A surface built mostly from loops poses a particular chemical problem: a binder must find partners for exposed backbone groups while fitting around the side chains between them. The site studied here, on the iron-sulfur subunit of ubiquinol-cytochrome c reductase, combined such polar groups with histidines and the nonpolar Leu69, Leu74, Phe84 and Pro86. The binder was an antibody Fv, numbered sequentially along each chain. All structures and outcomes were predicted by computer, and none was measured in an experiment.

Target sequence: MDIAAVERGQSIKVMWRGKPVFIRNRTDKEIEEAKAVDLSDLRDPQTDDERTKPGHEQWLVMVGVCTHLGCVPLGEAGDFGGWFCPCHGSHYDTAGRIRKGPAPLNLEVPDYQFISDDRILVG

Starting antibody: VH: QVQLVQSGAEVKKPGASVKLSCKASGYTFTSYAMNWVRQAPGQGLEWIGRIWPKYGVPSYAQKFQGRATLTADESTSTAYMELSSLRSEDTAVYFCARMESTWEGVWFDYWGQGTLVTVSS VL: DIQMTQSPSSLSASVGDRVTITCRASQSIGYDLNWYQQKPGKAPKLLIYAASKLQSGVPSRFSGSGSGTDFTLTISSLQPEDFATYYCQQEYDITFTFGQGTKVEIK

Backbone model:
């Protein structure tokens, strides 16, 4: 996937194997917010580093499917600066981690790798 | 001190539309979905739809898709339900209900008093 | 849509009786079931959420149980104020549905 056109603070949604994939180029504020969260506050504990790639920490790549019932979350929404699922009101933070509502798990980070600074390979 | 106060009773003819209001107080209006539920005389409860006021995002039961329109006005903390092409079977009491959303699920924790809509020739 | 079927549709009972109402879903809904009480001319009132959890201010004689497709509301010792209609409601789906209701009447 070519991500060269995705600027800081922008997101794209692409279809991959029948599922939406969110790709966001996070602002420094979003990264700082994600790293500041105490793991003890998380229902599904993961650090921001566990959800991103070394040297590419601005890039967040996730399957855009709410872990509750599979609705597609709204970006730039919710009380935690990230995503909001309108089906039952789950809120995800700037690392796509579940913070409020009934969803049990963070948004899934798929297997992927950077093949260059401007290209990722999902799968 | 959460309160949902609904608009007054309506009498309508078949084919008309009705727009009901539900004014919320005692909580942050934009933090909760507002749901609409109706009950025909002597009948059970029927879910119409819900709206998230902060985003203006509605969802509807299939039966009401295309006839019901849910809106919300943040500045007045008021949710609205409009039902078009009314028929006699739309005669019912219409409730608004606040939806709580937590780790354990969702439920309707506060309800308005209901508004009677009568559809007759 | 997920259909919710309550049994019985009505029942007659005396003060002090143990009352059991069942609710069956047309597919598994996990624990995503709520129970409401409604008295004539009034709005419904939440009793039980998440199949078994008691809402604040609801007397402990009310209890809920079950998961998947089969759920039960129990009133351990019926009181005069408990004569009402009871509804189950699934919240598993993106669209919500209620059972048809169970009317509990004085014998």
């Amino acid at each position: 996937m070519d991500i060269a056109a995705v600027e800081r603070g922008q997101s794209i949604k692409v279809m991959w194997r029948g599922k939406p994939v969110f790709i966001r180029n996070r602002t420094d504020k979003e990264i700082e917010e994600a790293k500041a969260v105490d793991l003890s506050d998380l229902r599904d504990p993961q650090t921001d580093d566990e959800r991103t790639k070394p040297g590419h920490e601005q890039w967040l790549v996730m399957v855009g499917v709410c872990t509750h019932l599979g609705c597609v979350p709204l970006g730039e929404a919710g009380d935690f600066g990230g995503w909001f699922c309108p089906c039952h009101g789950s809120h995800y933070d700037t690392a796509g981690r579940i913070r409020k509502g009934p969803a049990p798990l963070n948004l899934e980070v798929p297997d992927y790798q950077f093949i260059s600074d401007d290209r990722i390979l999902v799968g | 001190q959460v309160q949902l106060v609904q608009s007054g009773a309506e009498v309508k003819k078949p084919g008309a539309s009705v727009k009901l209001s539900c004014k919320a107080s005692g909580y942050t209006f934009t933090s909760y979905a507002m749901n609409w539920v109706r009950q025909a005389p002597g009948q059970g409860l029927e879910w119409i739809g819900r709206i998230w006021p902060k985003y203006g995002v509605p969802s509807y039961a299939q039966k009401f898709q295309g006839r019901a329109t849910l809106t919300a006005d943040e500045s007045t903390s008021t949710a609205y339900m409009e039902l078009s092409s009314l028929r006699s079977e739309d005669t019912a009491v219409y409730f608004c209900a606040r939806m709580e959303s937590t780790w354990e699920g969702v439920w309707f924790d506060y309800w308005g008093q209901g508004t009677l809509v009568t559809v007759s020739s | 849509d997920i259909q919710m079927t309550q049994s019985p549709s009505s029942l007659s009972a005396s003060v002090g009786d143990r009352v059991t109402i069942t609710c069956r879903a047309s597919q598994s809904i996990g624990y995503d079931l709520n129970w409401y009480q409604q008295k004539p001319g009034k709005a419904p009132k939440l009793l039980i959420y998440a199949a078994s959890k008691l809402q604040s201010g609801v007397p402990s004689r009310f209890s809920g149980s079950g998961s998947g497709t089969d759920f039960t509301l129990t009133i351990s010792s019926l009181q005069p104020e408990d004569f009402a209609t009871y509804y189950c409601q699934q919240e598993y789906d993106i669209t919500f549905t209620f059972g048809q209701g169970t009317k509990v009447e004085i014998k």

In the starting model, heavy Trp52 lay against the target's Phe84, Pro86, His88 and Gly89, while both chains converged on His88. Each variant was compared with the baseline, the best design up to that point.

Light Glu91 to Asp was predicted to be tolerated. This CDR-L3 residue hydrogen-bonded to the target's His88 through its backbone, so the shorter side chain could keep the same bond. The baseline was unchanged.

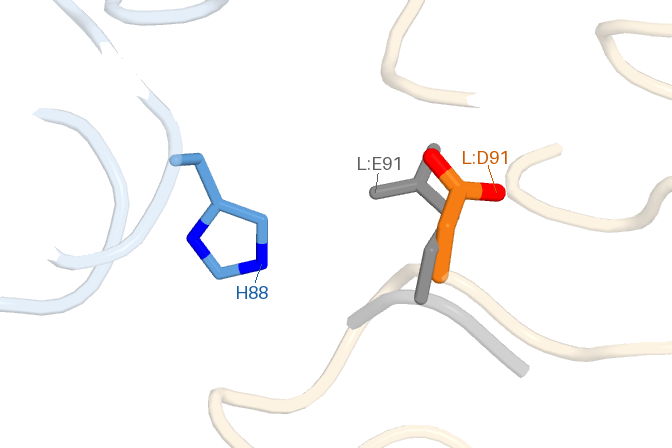
Light Glu91 to Asp beside the target's His88, with the old side chain gray, the new one orange and the target blue. Each close-up shows one of several predicted models, with close polar atoms joined by dashes; the text follows the consensus of the predictions, so the two can differ.

Heavy Arg50 to Gln, in CDR-H2, was also predicted to be neutral. Arginine had hydrogen-bonded to the backbone of the target's Cys87, and glutamine reached that of Pro86 as well. Heavy Met99 gained contact with the target's His88, but light Asp93 lost its backbone bond to that residue. Gains and losses may have cancelled, and arginine stayed.

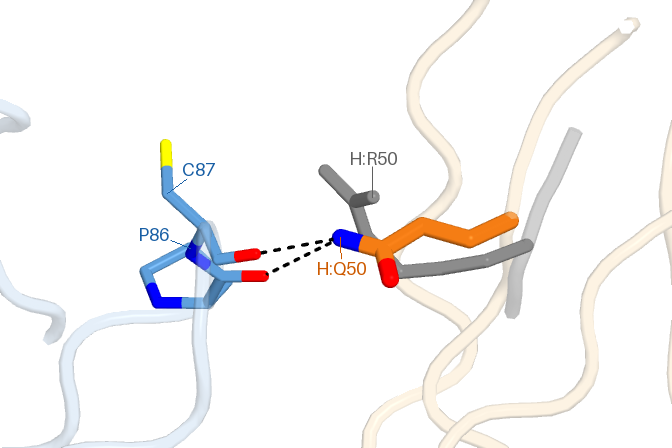
Heavy Arg50 to Gln, with the target's Pro86 and Cys87.

Heavy Arg50 to Lys was predicted to be advantageous. Both residues bonded to the backbone of the target's Cys87, so the contacts did not explain the gain. A compact ammonium group on a flexible chain may have fitted more easily than a broad guanidinium. Lys50 entered the baseline.

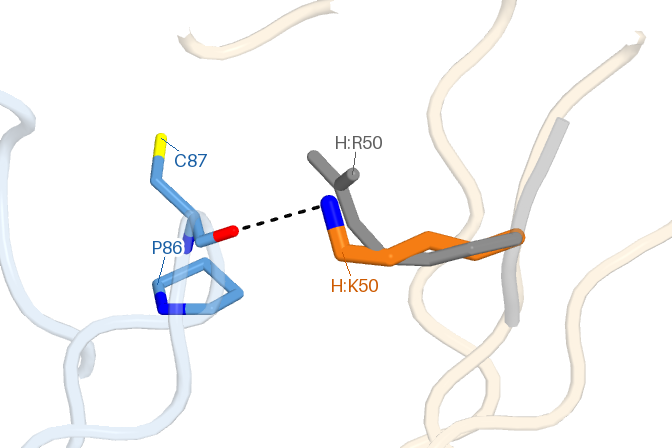
Heavy Arg50 to Lys, with the target's Pro86 and Cys87.

Heavy Lys50 to Ile together with light Glu91 to Thr was predicted to be damaging. Isoleucine, whose side chain cannot hydrogen-bond, lost steady contact with the target. Threonine kept the backbone bond to the target's His88, and heavy Trp52 gained packing there. The missing bond to the target's Cys87 was a plausible cause, though the mutations were not separated. Neither was kept.

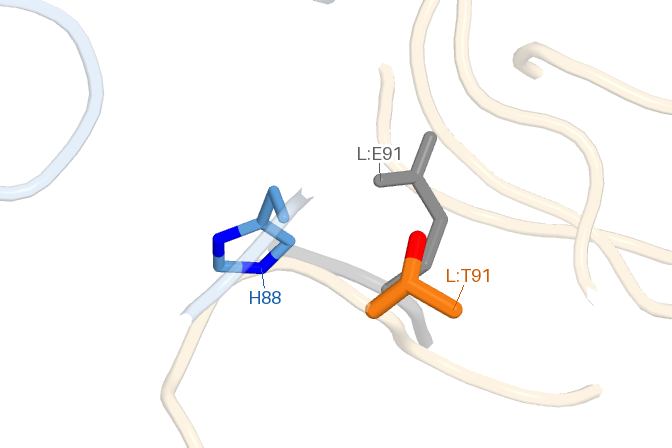
Light Glu91 to Thr, with the target's His88.

Light Ile94 to Trp was predicted to be severely damaging. Isoleucine had rested against the target's Cys87, whereas the variant could not be placed on the target with confidence. The indole was perhaps too bulky for this part of CDR-L3, and isoleucine remained.

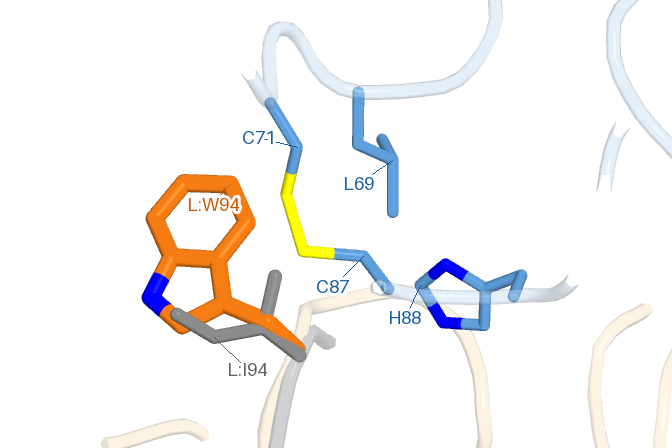
Light Ile94 to Trp, with the target's Leu69, Cys71, Cys87 and His88.

For heavy Tyr55 to Glu, the prediction was advantageous. Like tyrosine, glutamate lay against the target's Ala77 and Phe84 and bonded to the backbone of Gly78. The differences arose around it: heavy Ser31 gained a hydrogen bond to the target's Asp79, heavy Lys54 gained one to the Gly78 backbone, and heavy Trp52 packed against the target's His88. A slimmer polar side chain may have let CDR-H2 settle closer. Glu55 was carried forward.

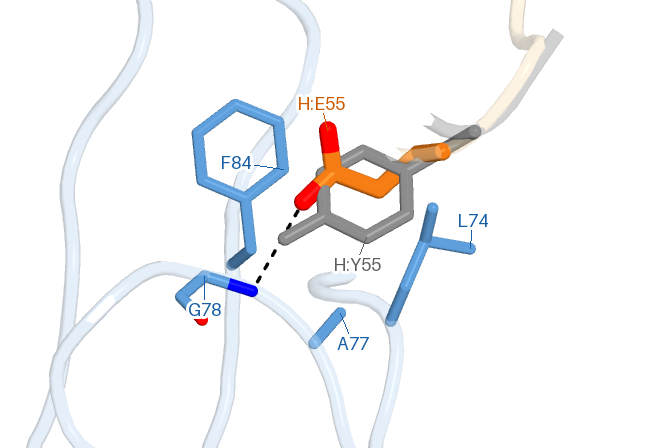
Heavy Tyr55 to Glu, with the target's Leu74, Ala77, Gly78 and Phe84.

Combining heavy Lys54 to Arg with heavy Ser101 to Arg was predicted to be highly damaging. Lysine had formed a salt bridge with the target's Asp79 and a bond to the Gly78 backbone, while serine, in CDR-H3, had bonded to the backbone of the target's His88 and Gly89. With the two arginines, no reliable binding arrangement emerged. Crowding where the small serine had sat was one possibility, but either mutation could have been responsible. Both were discarded.

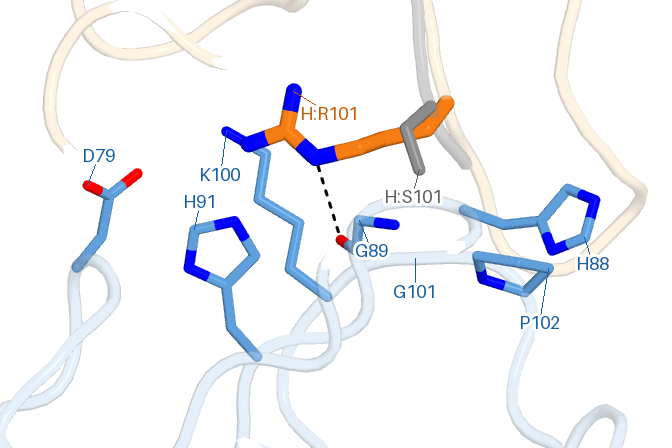
Heavy Ser101 to Arg, with target residues including Asp79, His88, Gly89 and Lys100.

Heavy Thr102 to Gly, paired with light Asp32 to Tyr, was predicted to be advantageous. Heavy position 102 only grazed the target's Gly101 and Pro102, before and after. In CDR-L1, aspartate had made no lasting contact, but tyrosine both packed against and hydrogen-bonded to the target's His68, as suits a long aromatic side chain with a hydroxyl tip. Heavy Ser101 exchanged its bond to the target's Gly89 for packing against it. This variant could not divide the credit, and both mutations joined the baseline.

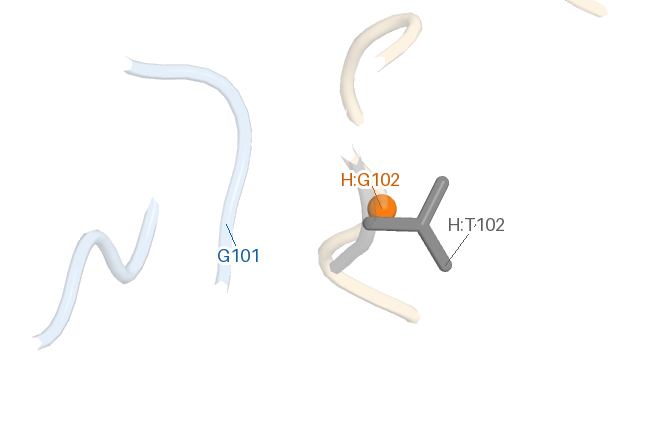
Heavy Thr102 to Gly, with the target's Gly101.

Reverting heavy Gly102 to Thr alone was predicted to be damaging. The glancing contacts with the target's Gly101 and Pro102 persisted, but heavy Ser101 no longer packed against the target's Gly89. Glycine therefore contributed in its own right, probably by allowing a CDR-H3 shape that seated its neighbour better. It was retained.

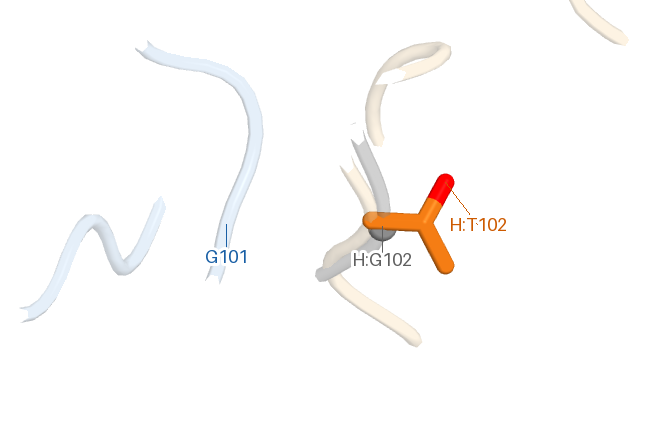
Heavy Gly102 to Thr, with the target's Gly101.

Heavy Met99 to Gln was predicted to do severe damage. Methionine had no steady target contact in the baseline, and glutamine merely brushed the target's His88. Yet heavy Ser101 lost its packing against the target's Gly89, and light Phe96 lost its own against His88. Methionine may have supported these residues from behind, a nonpolar role poorly suited to an amide. It stayed in place.

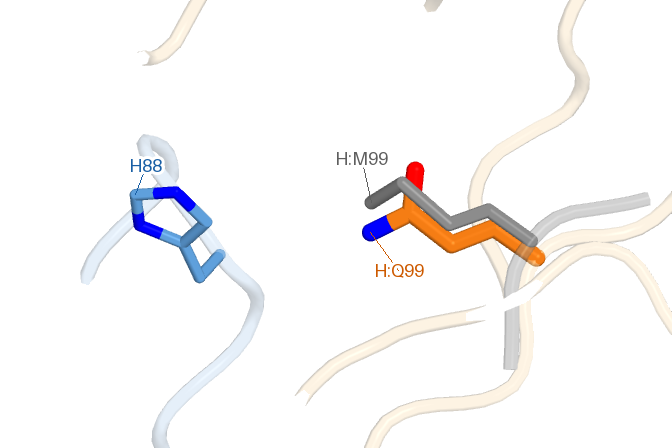
Heavy Met99 to Gln, with the target's His88.

The exchange of heavy Trp103 to Tyr was predicted to be tolerated. Either ring lay against the target's Arg43, suggesting that a smaller aromatic face served about as well beside arginine. The baseline kept tryptophan.

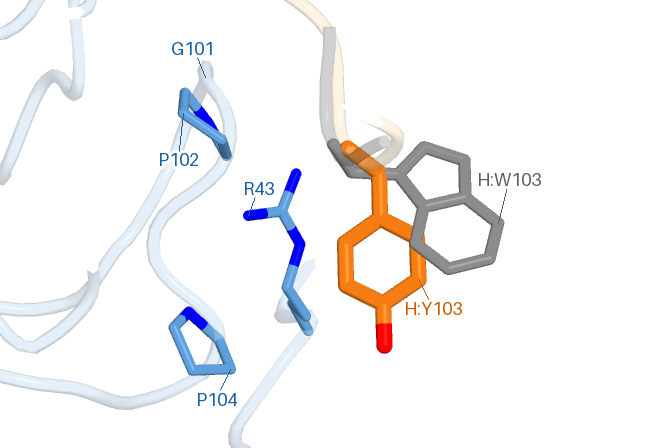
Heavy Trp103 to Tyr, with the target's Arg43, Gly101, Pro102 and Pro104.

Heavy Val57 to Ile with heavy Gly102 to Thr was predicted to be strongly damaging. Isoleucine packed against the target's Leu74 and Pro86, which valine had only skimmed, and heavy Trp103 gained a backbone-to-backbone bond with the target's Gly101. Threonine still just grazed the target, and heavy Ser101 again lost its packing against the target's Gly89. The setback exceeded that of threonine alone, so isoleucine seemed to add a cost despite its extra contact. Neither was adopted.

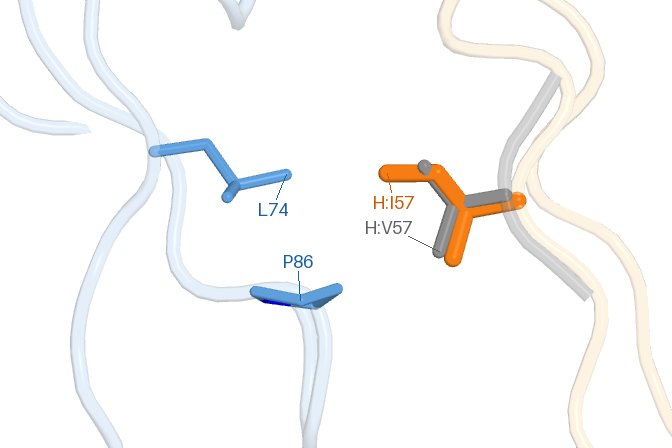
Heavy Val57 to Ile, with the target's Leu74 and Pro86.

With heavy Glu55 to Leu, the predicted damage was large. Leucine still met the target's Phe84 but lost Ala77 and the bond to the Gly78 backbone. Heavy Ser31 and Lys54 also lost their hydrogen bonds to the target's Asp79 and Gly78, respectively. New contacts from heavy Trp103 to the target's Arg43, Arg99 and Lys100 did not compensate. Since both tyrosine and glutamate had bonded to Gly78, a polar tip appeared important here, and glutamate was kept.

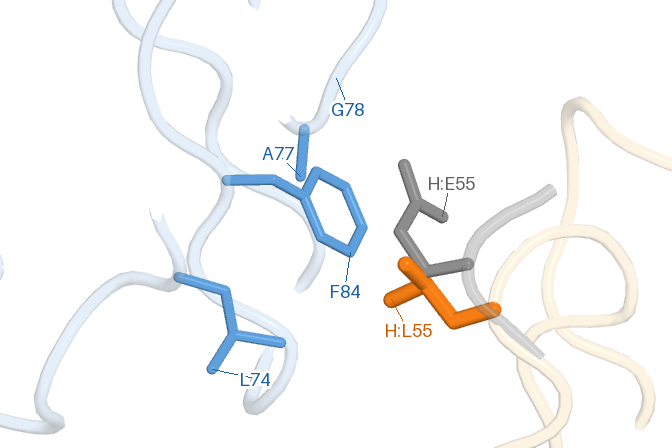
Heavy Glu55 to Leu, with the target's Leu74, Ala77, Gly78 and Phe84.

Heavy Lys50 to Arg alongside heavy Glu104 to Asp was predicted to be damaging. Arginine preserved the bond to the backbone of the target's Cys87, and neither acid at heavy position 104 made steady target contact. The contacts offered no explanation, but the result agreed with the earlier preference for lysine, leaving the aspartate's effect unknown. The baseline stood.

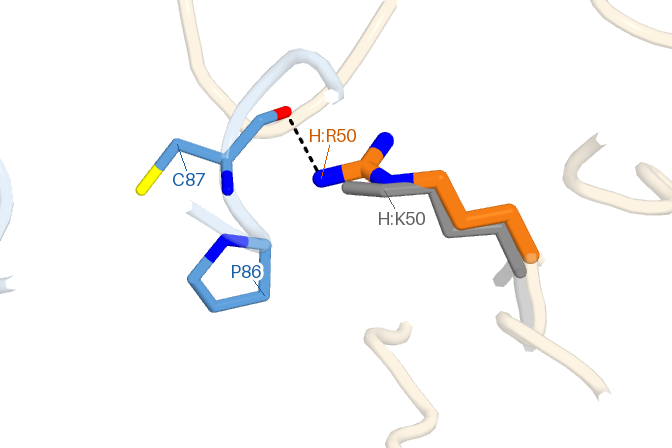
Heavy Lys50 to Arg, with the target's Pro86 and Cys87.

Heavy Val106 to Ile was predicted to be tolerated. Both branched side chains packed against the target's His88, so the added carbon apparently found room without bringing a benefit. Valine was retained.

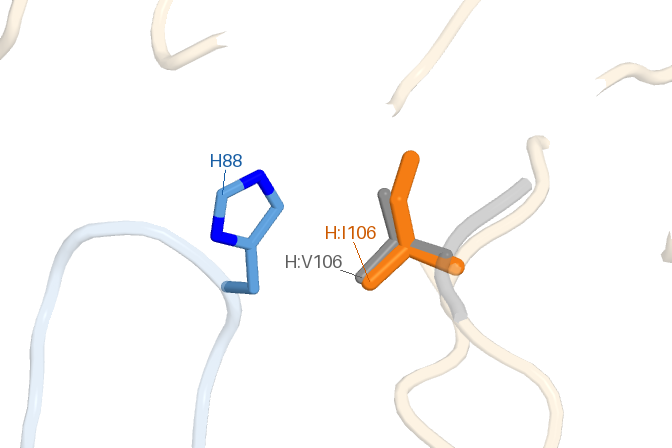
Heavy Val106 to Ile, with the target's His88.

The best design overall carried heavy Arg50 to Lys, Tyr55 to Glu and Thr102 to Gly, with light Asp32 to Tyr. It was predicted to be far better than the starting antibody, and its interface was modelled with confidence.

Final antibody: VH: QVQLVQSGAEVKKPGASVKLSCKASGYTFTSYAMNWVRQAPGQGLEWIGKIWPKEGVPSYAQKFQGRATLTADESTSTAYMELSSLRSEDTAVYFCARMESGWEGVWFDYWGQGTLVTVSS VL: DIQMTQSPSSLSASVGDRVTITCRASQSIGYYLNWYQQKPGKAPKLLIYAASKLQSGVPSRFSGSGSGTDFTLTISSLQPEDFATYYCQQEYDITFTFGQGTKVEIK

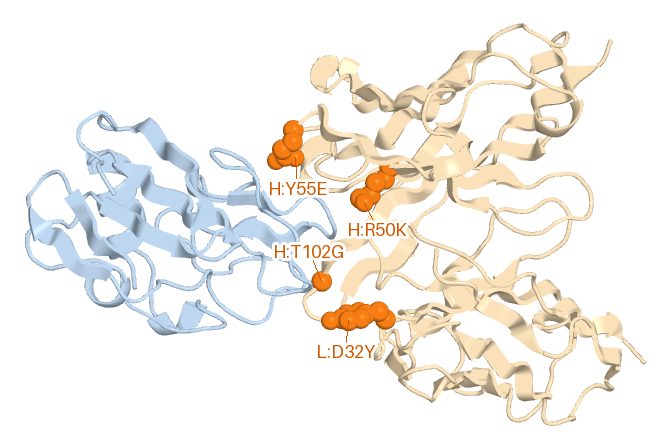
The whole final complex, with the target pale blue, the antibody pale orange and the side chains that differ from the start as orange spheres.

The predictions favored a binder that enclosed the target's His88, with packing from heavy Trp52, heavy Val106 and light Phe96, and hydrogen bonds from heavy Ser101 and the backbone at light 91 and 93. Around that centre, they favored lysine at heavy 50 for the target's Cys87 backbone and glutamate at heavy 55 for its Gly78 backbone, with heavy Ser31 and Lys54 engaging the target's Asp79. Light Tyr32 supplied a ring and a hydroxyl to the target's His68, although its separate worth was untested. Glycine at heavy 102 and methionine at heavy 99 mattered despite little direct contact.

Similar side chains were interchangeable in the models at light 91, heavy 103 and heavy 106. The predictions argued against tryptophan at light 94, leucine at heavy 55, glutamine at heavy 99 and threonine at heavy 102. Less certainly, because these came in pairs of mutations, they disfavored isoleucine at heavy 50 or 57 and arginines at heavy 54 and 101 together. Overall, they favored well-placed polar groups against the target's backbone, and the residues that held them there, over added bulk.